Side-chain chemistry of a minibinder against HypA

The site on HypA poses a problem of mixed chemistry: aromatic and aliphatic side chains lie among charged and polar ones, and a binder must cover the former without stranding the latter away from water. The target is the hydrogenase maturation factor HypA from a Hadesarchaea archaeon, and the binder is a helical protein of 90 residues. All structures and changes in binding described here are computed by a model that assesses predicted interfaces; none is measured.

Target sequence: MHEWILAEGVLRSVLEVAKGRGVRKLVLRIGEFRQISPALLVSILKEISKGTGAEGMEVEVETARGRIGCLDCGGEFSFDQLPLTSSQKECVHFFPSTLRAFGCPKCGSPRLEVSGGRELEIKSIVVQ

Starting binder: QKSSSRSSLRRLYREMERLYEDFEKVAEEAIRKGPSEDAIKRVAEAMRELQEELAELIKRFSHSPKAFKKKLYKLKKAIKNAKKFVFANQ

Here is the predicted structure of the unmutated complex.
Amino acid sequence: MHEWILAEGVLRSVLEVAKGRGVRKLVLRIGEFRQISPALLVSILKEISKGTGAEGMEVEVETARGRIGCLDCGGEFSFDQLPLTSSQKECVHFFPSTLRAFGCPKCGSPRLEVSGGRELEIKSIVVQ
Amino acid sequence: QKSSSRSSLRRLYREMERLYEDFEKVAEEAIRKGPSEDAIKRVAEAMRELQEELAELIKRFSHSPKAFKKKLYKLKKAIKNAKKFVFANQ
């Protein structure tokens, strides 16, 4: 949970790409297992961008789907393939380590881990 | 003074990070112990509401640190209540 430091890094990269031009729109790609709040990140970005060329930019977030692997049987699953309730899935998004409590749907092993969906990327920047 | 307001906001965000980490530990332990579906649902709702409230407080921070602190205190109480509820069920 380091949204402030991440926002500072994102803004620095945005301004470097813009080369002094105004920024109209930023599109971020965020993995569902990144363990950040997109709403918090966007709110911080808008606050720290004041007084810069990125002030007032629209920020859009695209969510990237995650992957989960079983260390015992080698099975690989999308998050939607786990037999979890909506509330359980939401808890795993907040705390991916809790994934181990639910077990592999193929072999029952508790040794599940996130194998993808941890990215935070600038997908595109629209300048004036 | 806007620079002083931003320093205050950054410091208050650090306090929110500590509250979030404490709640994270509670939520992880509750799920590890296998609490009721109700407890899991309430933990997830509390986390979502906490993050949404933080985003709104940052977005609407208007040089009113007193209003920000009042909202922070309310969120702190909500986390304490969620913690009690999780442990009371298992």

Each candidate is made from, and compared with, the best design so far, called the baseline. Edits always refer to binder positions.

The first candidate combines E24D, A27L and M47I, and is predicted to be very harmful. All three original residues rest against target Phe95, and Met47 also meets target Phe94. The candidate has no reliable docked arrangement. Reshaping the surface around these rings may be the cause, but no single edit can be blamed.

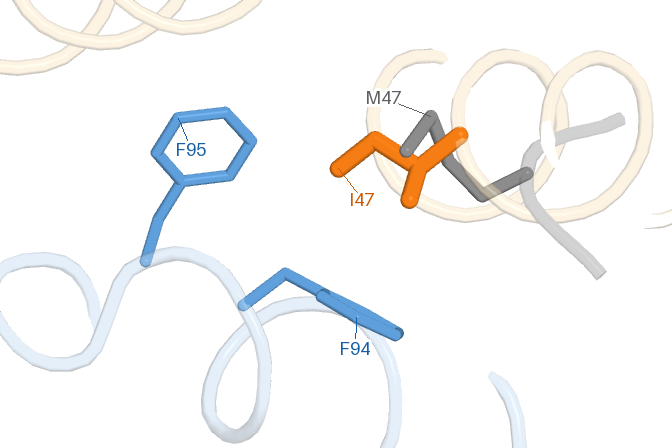
M47I beside target Phe94 and Phe95, with the old side chain in gray, the new one in orange and target residues in blue. Only one of the repeated predictions is pictured each time, with dashes for its possible hydrogen bonds; the text goes by what most predictions agree on, which may be fewer bonds.

A27Q alone is expected to hurt severely. Binder Ala27, on the first helix, lies against target Phe95, and with glutamine the model cannot settle on a complex. The spot probably has too little room for a longer side chain.

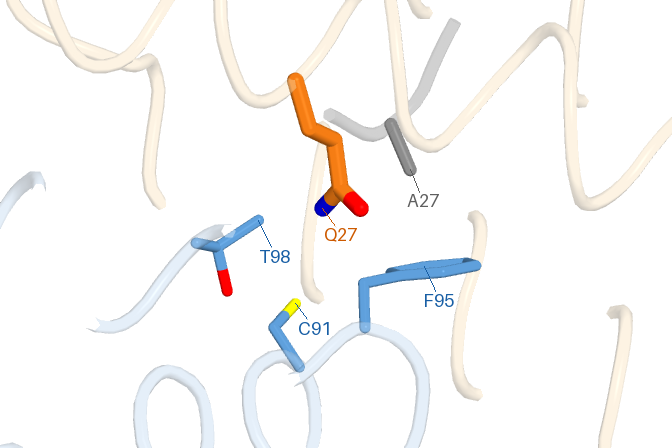
A27Q, laid onto the earlier design's pose, with target Cys91, Phe95 and Thr98.

With Y20N, I40A and A44L together, the modelled interface deteriorates sharply. In the baseline, binder Tyr20 covers target Met1, Ile40 meets target Gln88 and Cys91, and Ala44 faces target Glu90. The edits shrink two large side chains and enlarge a small one, and no dependable placement remains to separate their effects.

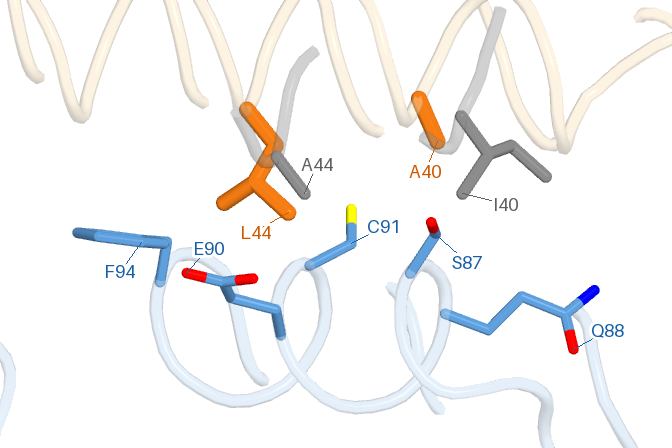
A44L and I40A near target Ser87, Gln88, Glu90, Cys91 and Phe94.

A44R is predicted to be strongly harmful. Arginine might seem a natural partner for target Glu90, which the alanine touches from the second helix, yet the binder no longer docks convincingly. Its bulk may outweigh any charge attraction.

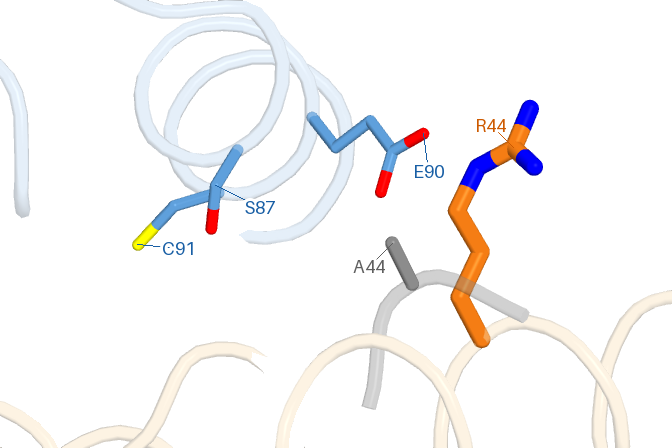
A44R with target Ser87, Glu90 and Cys91.

L54A is predicted to be harmless, though no gain, and the baseline stays. Alanine still touches target Leu40, as leucine does, suggesting that this contact needs little bulk. Elsewhere, binder Glu17 comes near the like charge of target Glu3.

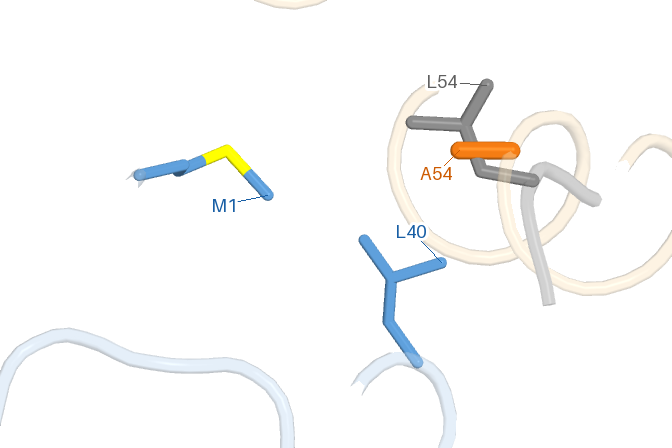
L54A with target Met1 and Leu40.

Under A44K, the modelled interface deteriorates greatly. The alanine's contact with target Glu90 gives way to an uncertain docking, as with arginine. Long, positive side chains appear to fit this position poorly.

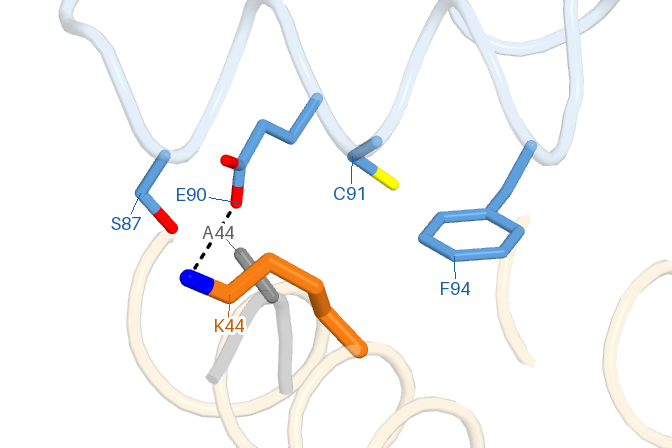
A44K with target Ser87, Glu90, Cys91 and Phe94.

R48H is expected to hurt. Binder Arg48 forms a salt bridge with target Glu90, whereas the shorter, mostly neutral histidine leans on target Phe94. Binder Ile31 also loses target Cys91. The new ring contact apparently does not repay the lost charge pair.

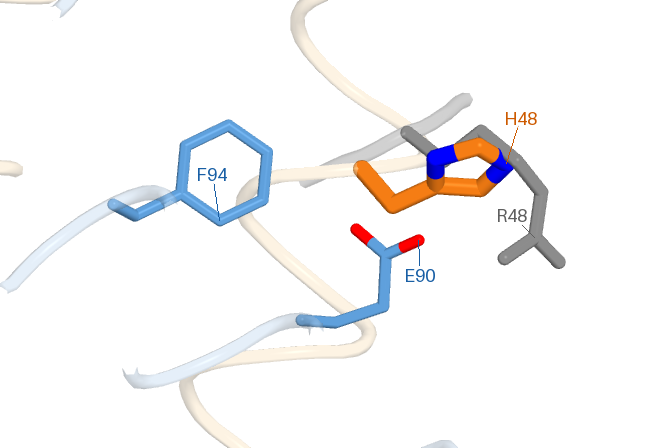
R48H with target Glu90 and Phe94.

E17P is predicted to be harmful. Binder Glu17 only grazes target Met1 and His2, while proline sits against Met1. Binder Phe23 gains target Phe95, and binder Tyr13 gains target Ile5 but loses target Ile44 and its hydrogen bond to target Glu3. Proline lacks a backbone amide hydrogen and may distort the first helix.

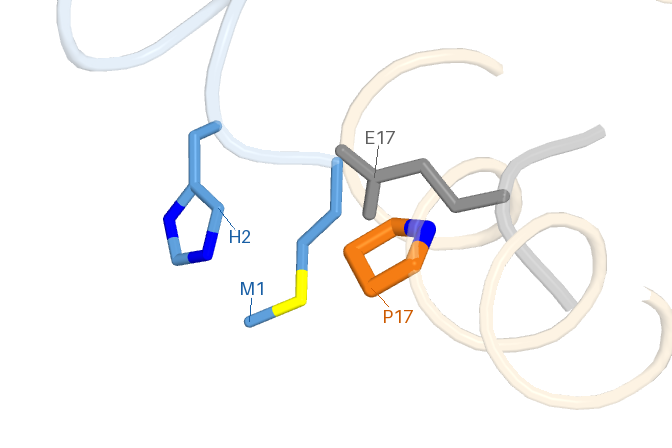
E17P with target Met1 and His2.

The combination of E17Y, A27E and A44R is expected to hurt badly. It changes a residue skirting target Met1 and His2, along with the alanines facing target Phe95 and Glu90, and yields no trustworthy complex. A44R does this alone, so the other edits cannot be judged.

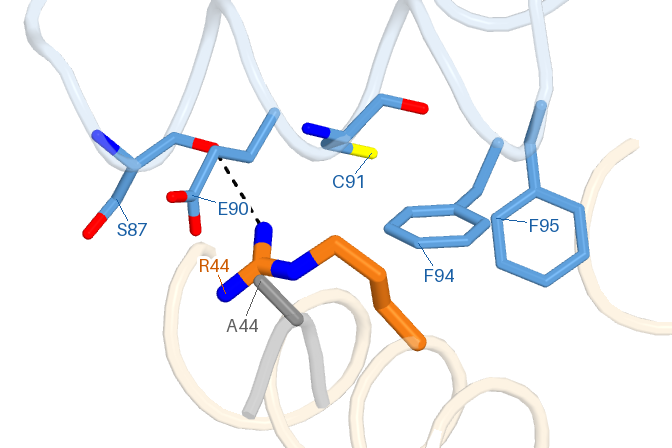
A44R with target Ser87, Glu90, Cys91, Phe94 and Phe95.

With Q51S, the modelled interface deteriorates. Binder Gln51 lies against target Ser37 and Phe94, which serine scarcely reaches. Binder Ile31 and Ile40 also lose target Cys91 and Gln88, respectively. Side-chain length seems to matter here.

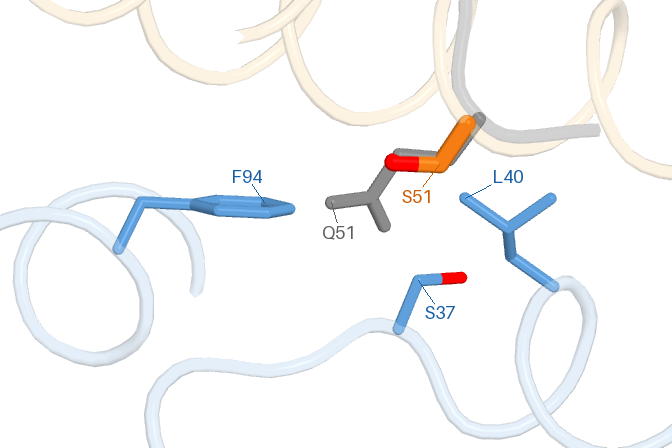
Q51S with target Ser37, Leu40 and Phe94.

Q51R is predicted to be helpful and becomes the baseline. Arginine keeps the contacts with target Ser37 and Phe94, and the only addition is a normally unfavorable approach of binder Glu17 to target Glu3. The contacts therefore do not explain the gain, although a longer chain covering the ring better would fit the serine result too.

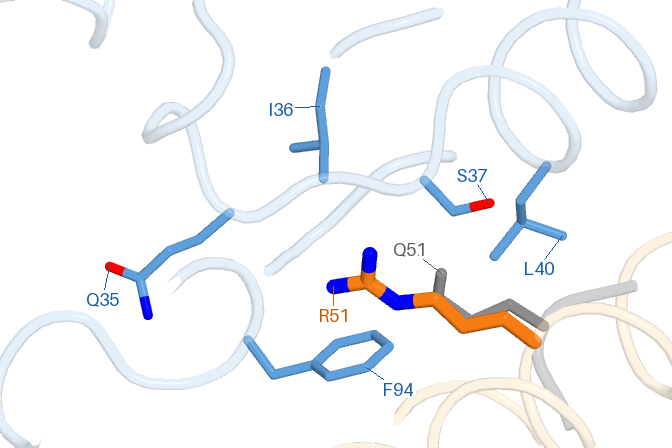
Q51R with target Gln35, Ile36, Ser37, Leu40 and Phe94.

When L9I, A44N and A55I are added together, the modelled interface improves greatly, and all three are carried forward. Position 9 stays marginal, brushing target Trp4 instead of Glu47. Where alanine only touches target Glu90, binder Asn44 hydrogen-bonds to it and to the backbone of target Ser87 and Cys91, while fitting against Glu90, Cys91 and Phe94. Its short amide can both donate and accept hydrogen bonds, and may fit where longer chains do not. Binder Ile55 extends the alanine's contact with target Ala39 to Leu40.

Farther away, binder Arg10, Arg14 and Pro35 gain packing with target Glu8, Ile5 and Phe102, respectively, while binder Glu37 loses a hydrogen bond to target Gln88. Asn44 shows the richest new contacts, but the gain belongs to the three edits jointly.

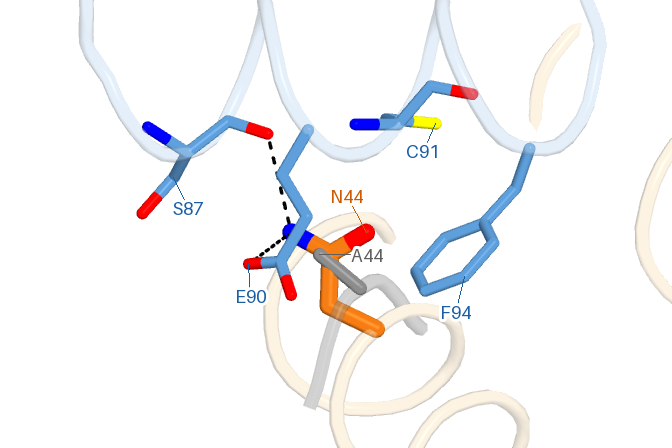
A44N with target Ser87, Glu90, Cys91 and Phe94.

S62V is expected to hurt considerably. Both side chains touch target Glu47 from a binder loop, but with valine, binder Arg14 loses target Ile5 and binder Lys59 loses target Ser43. A branched, nonpolar residue may suit this loop and its acidic neighbor less well than serine.

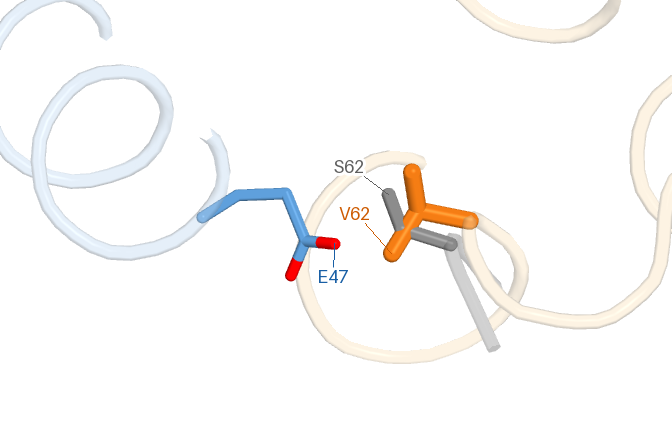
S62V with target Glu47.

Y13F is predicted to be harmless but no better, so tyrosine stays. In this baseline, binder Tyr13 rests on target Trp4; phenylalanine keeps that contact and adds target Leu40 and Ile44. The hydroxyl seems dispensable.

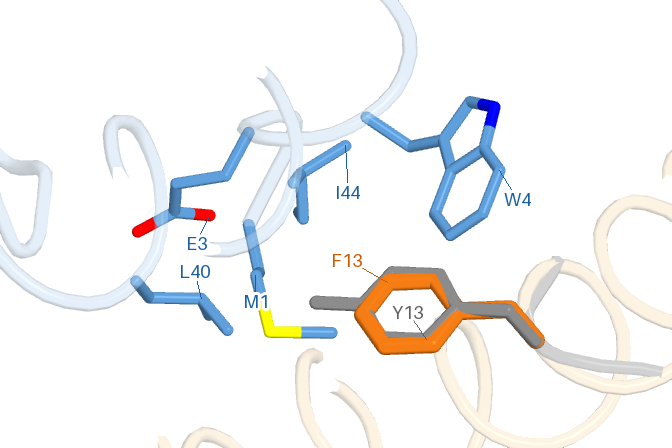
Y13F with target Met1, Glu3, Trp4, Leu40 and Ile44.

F23L is predicted to be very harmful. Binder Phe23 has no consistent target contact, and leucine merely brushes target Phe95. Binder Tyr13 gains target Glu3, Leu40 and Ile44, but binder Arg10 and Arg14 lose packing with target Glu8 and Ile5, and binder Glu21 loses its hydrogen bond to target His2. The phenylalanine may help position the first helix from within the binder.

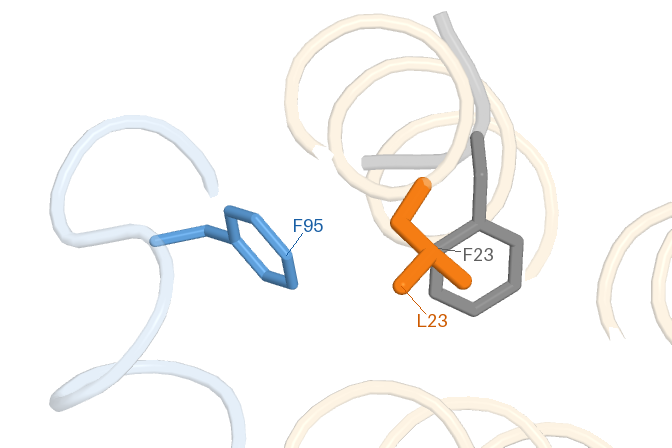
F23L with target Phe95, the old binder laid onto the new pose.

With M47R, the modelled interface deteriorates markedly. Arginine still lies on target Phe94 and Phe95, and binder Tyr13 gains target Ile44. However, binder Asn44 loses its hydrogen bond to target Glu90 and its contact with Phe94, and binder Ile40 loses target Cys91. Replacing neutral methionine with a bulky charge probably unsettles this closely packed patch.

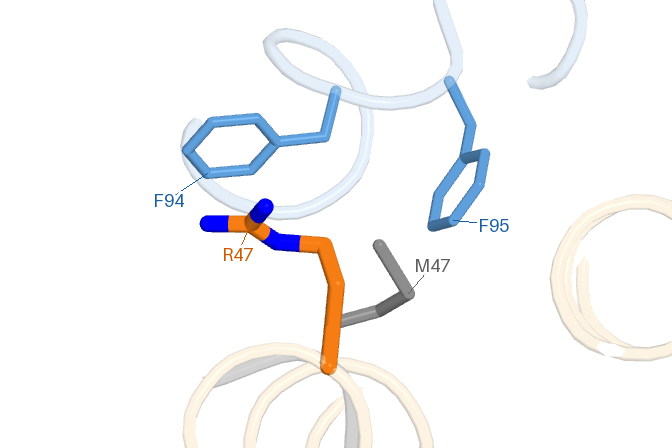
M47R with target Phe94 and Phe95.

R6E, E21I and E28R together are expected to hurt greatly. Binder Arg6 touches target Ile48 and hydrogen-bonds to the backbone of target Lys50, whereas glutamate makes no lasting contact. Ile21 gives up the hydrogen bond to target His2 and barely reaches Met1. Arg28 keeps target Phe95 but drops the hydrogen bond to Ser97. Packing with target Glu8, Ile5 and Phe102 also goes. Each edit removes a polar link, and their shares are unknown.

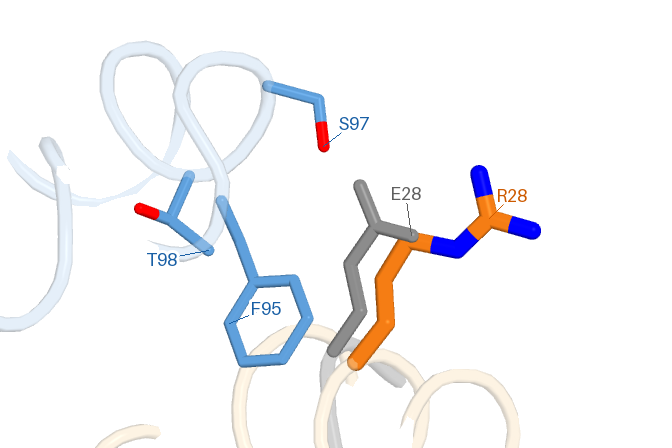
E28R with target Phe95, Ser97 and Thr98.

The set I58V, S62V and H63Y is predicted to be strongly harmful. The shorter binder Val58 keeps target Ser43 and Ile44 but loses Trp4. Val62 leaves target Glu47, which Tyr63 only skims from a previously uninvolved position. Binder Arg10 and Arg14 lose packing with target Trp4, Glu8 and Ile5, while binder Glu37 gains a hydrogen bond to target Ser87. S62V alone could account for the outcome.

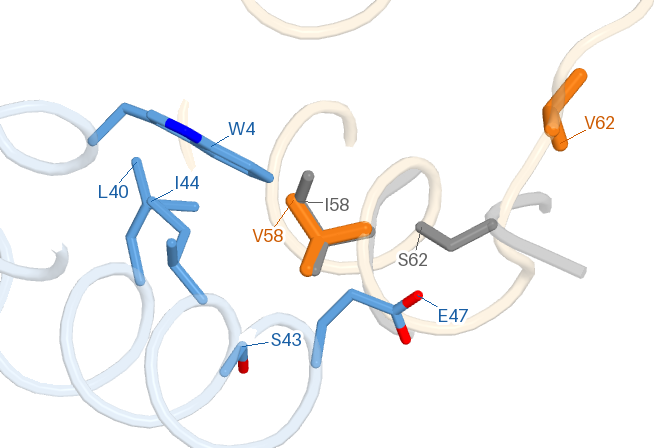
I58V and S62V with target Trp4, Leu40, Ser43, Ile44 and Glu47.

With R32K, L54I and K59Y, the modelled interface deteriorates. Binder Lys32 lacks the arginine's hydrogen bond to target Ser97, and Tyr59 lacks the lysine's contact with target Ser43, while Ile54 retains target Leu40. Packing with target Glu8, Ile5 and Ile44 is also lost. Positions 32 and 59 are plausible causes, though neither is isolated.

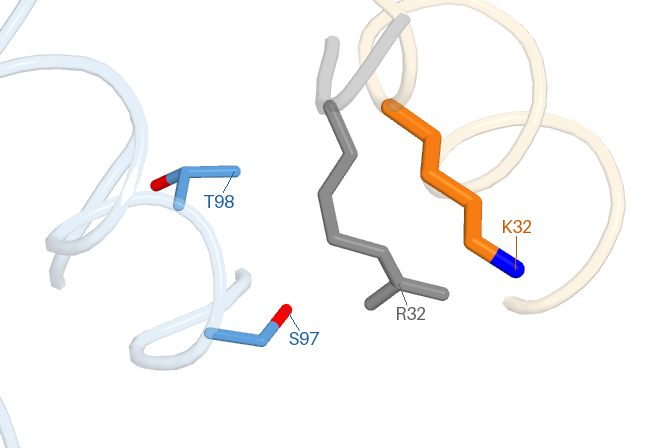
R32K with target Ser97 and Thr98.

The best design carries L9I, A44N, Q51R and A55I. Its interface is modelled with confidence and is predicted to be much better than the starting one.

Final binder: QKSSSRSSIRRLYREMERLYEDFEKVAEEAIRKGPSEDAIKRVNEAMRELREELIELIKRFSHSPKAFKKKLYKLKKAIKNAKKFVFANQ

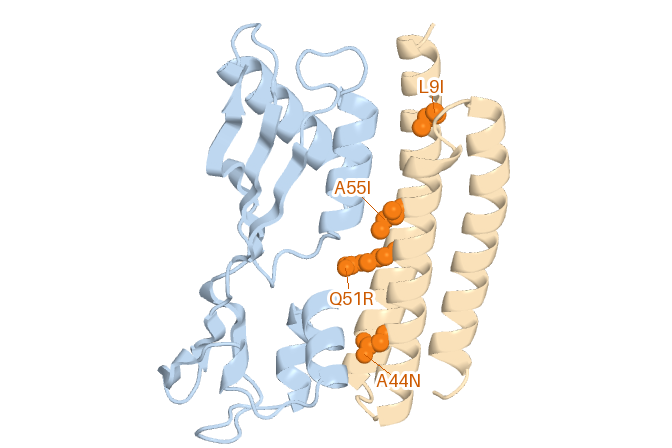
The whole final complex, with the target in pale blue, the binder in pale orange and side chains that differ from the start as orange spheres.

Around target Phe94 and Phe95, the predictions favor a close fit: small binder Ala27, neutral Met47 and long Arg51. At target Glu90, they favor a salt bridge from binder Arg48 and, as part of a joint gain with Ile9 and Ile55, the short, hydrogen-bonding Asn44. Across target Trp4, Ala39, Leu40 and Ile44, the favored design places an aromatic ring at position 13 and isoleucines at 55 and 58, while position 54 tolerates alanine. It also keeps polar links from binder Arg6, Arg10, Glu21, Glu28 and Arg32, none tested alone. The predictions disfavor glutamine at 27, long positive side chains at 44, arginine at 47, shorter residues at 48 and 51, proline at 17, valine at 62 and leucine in place of Phe23, even though that ring makes no regular contact with the target.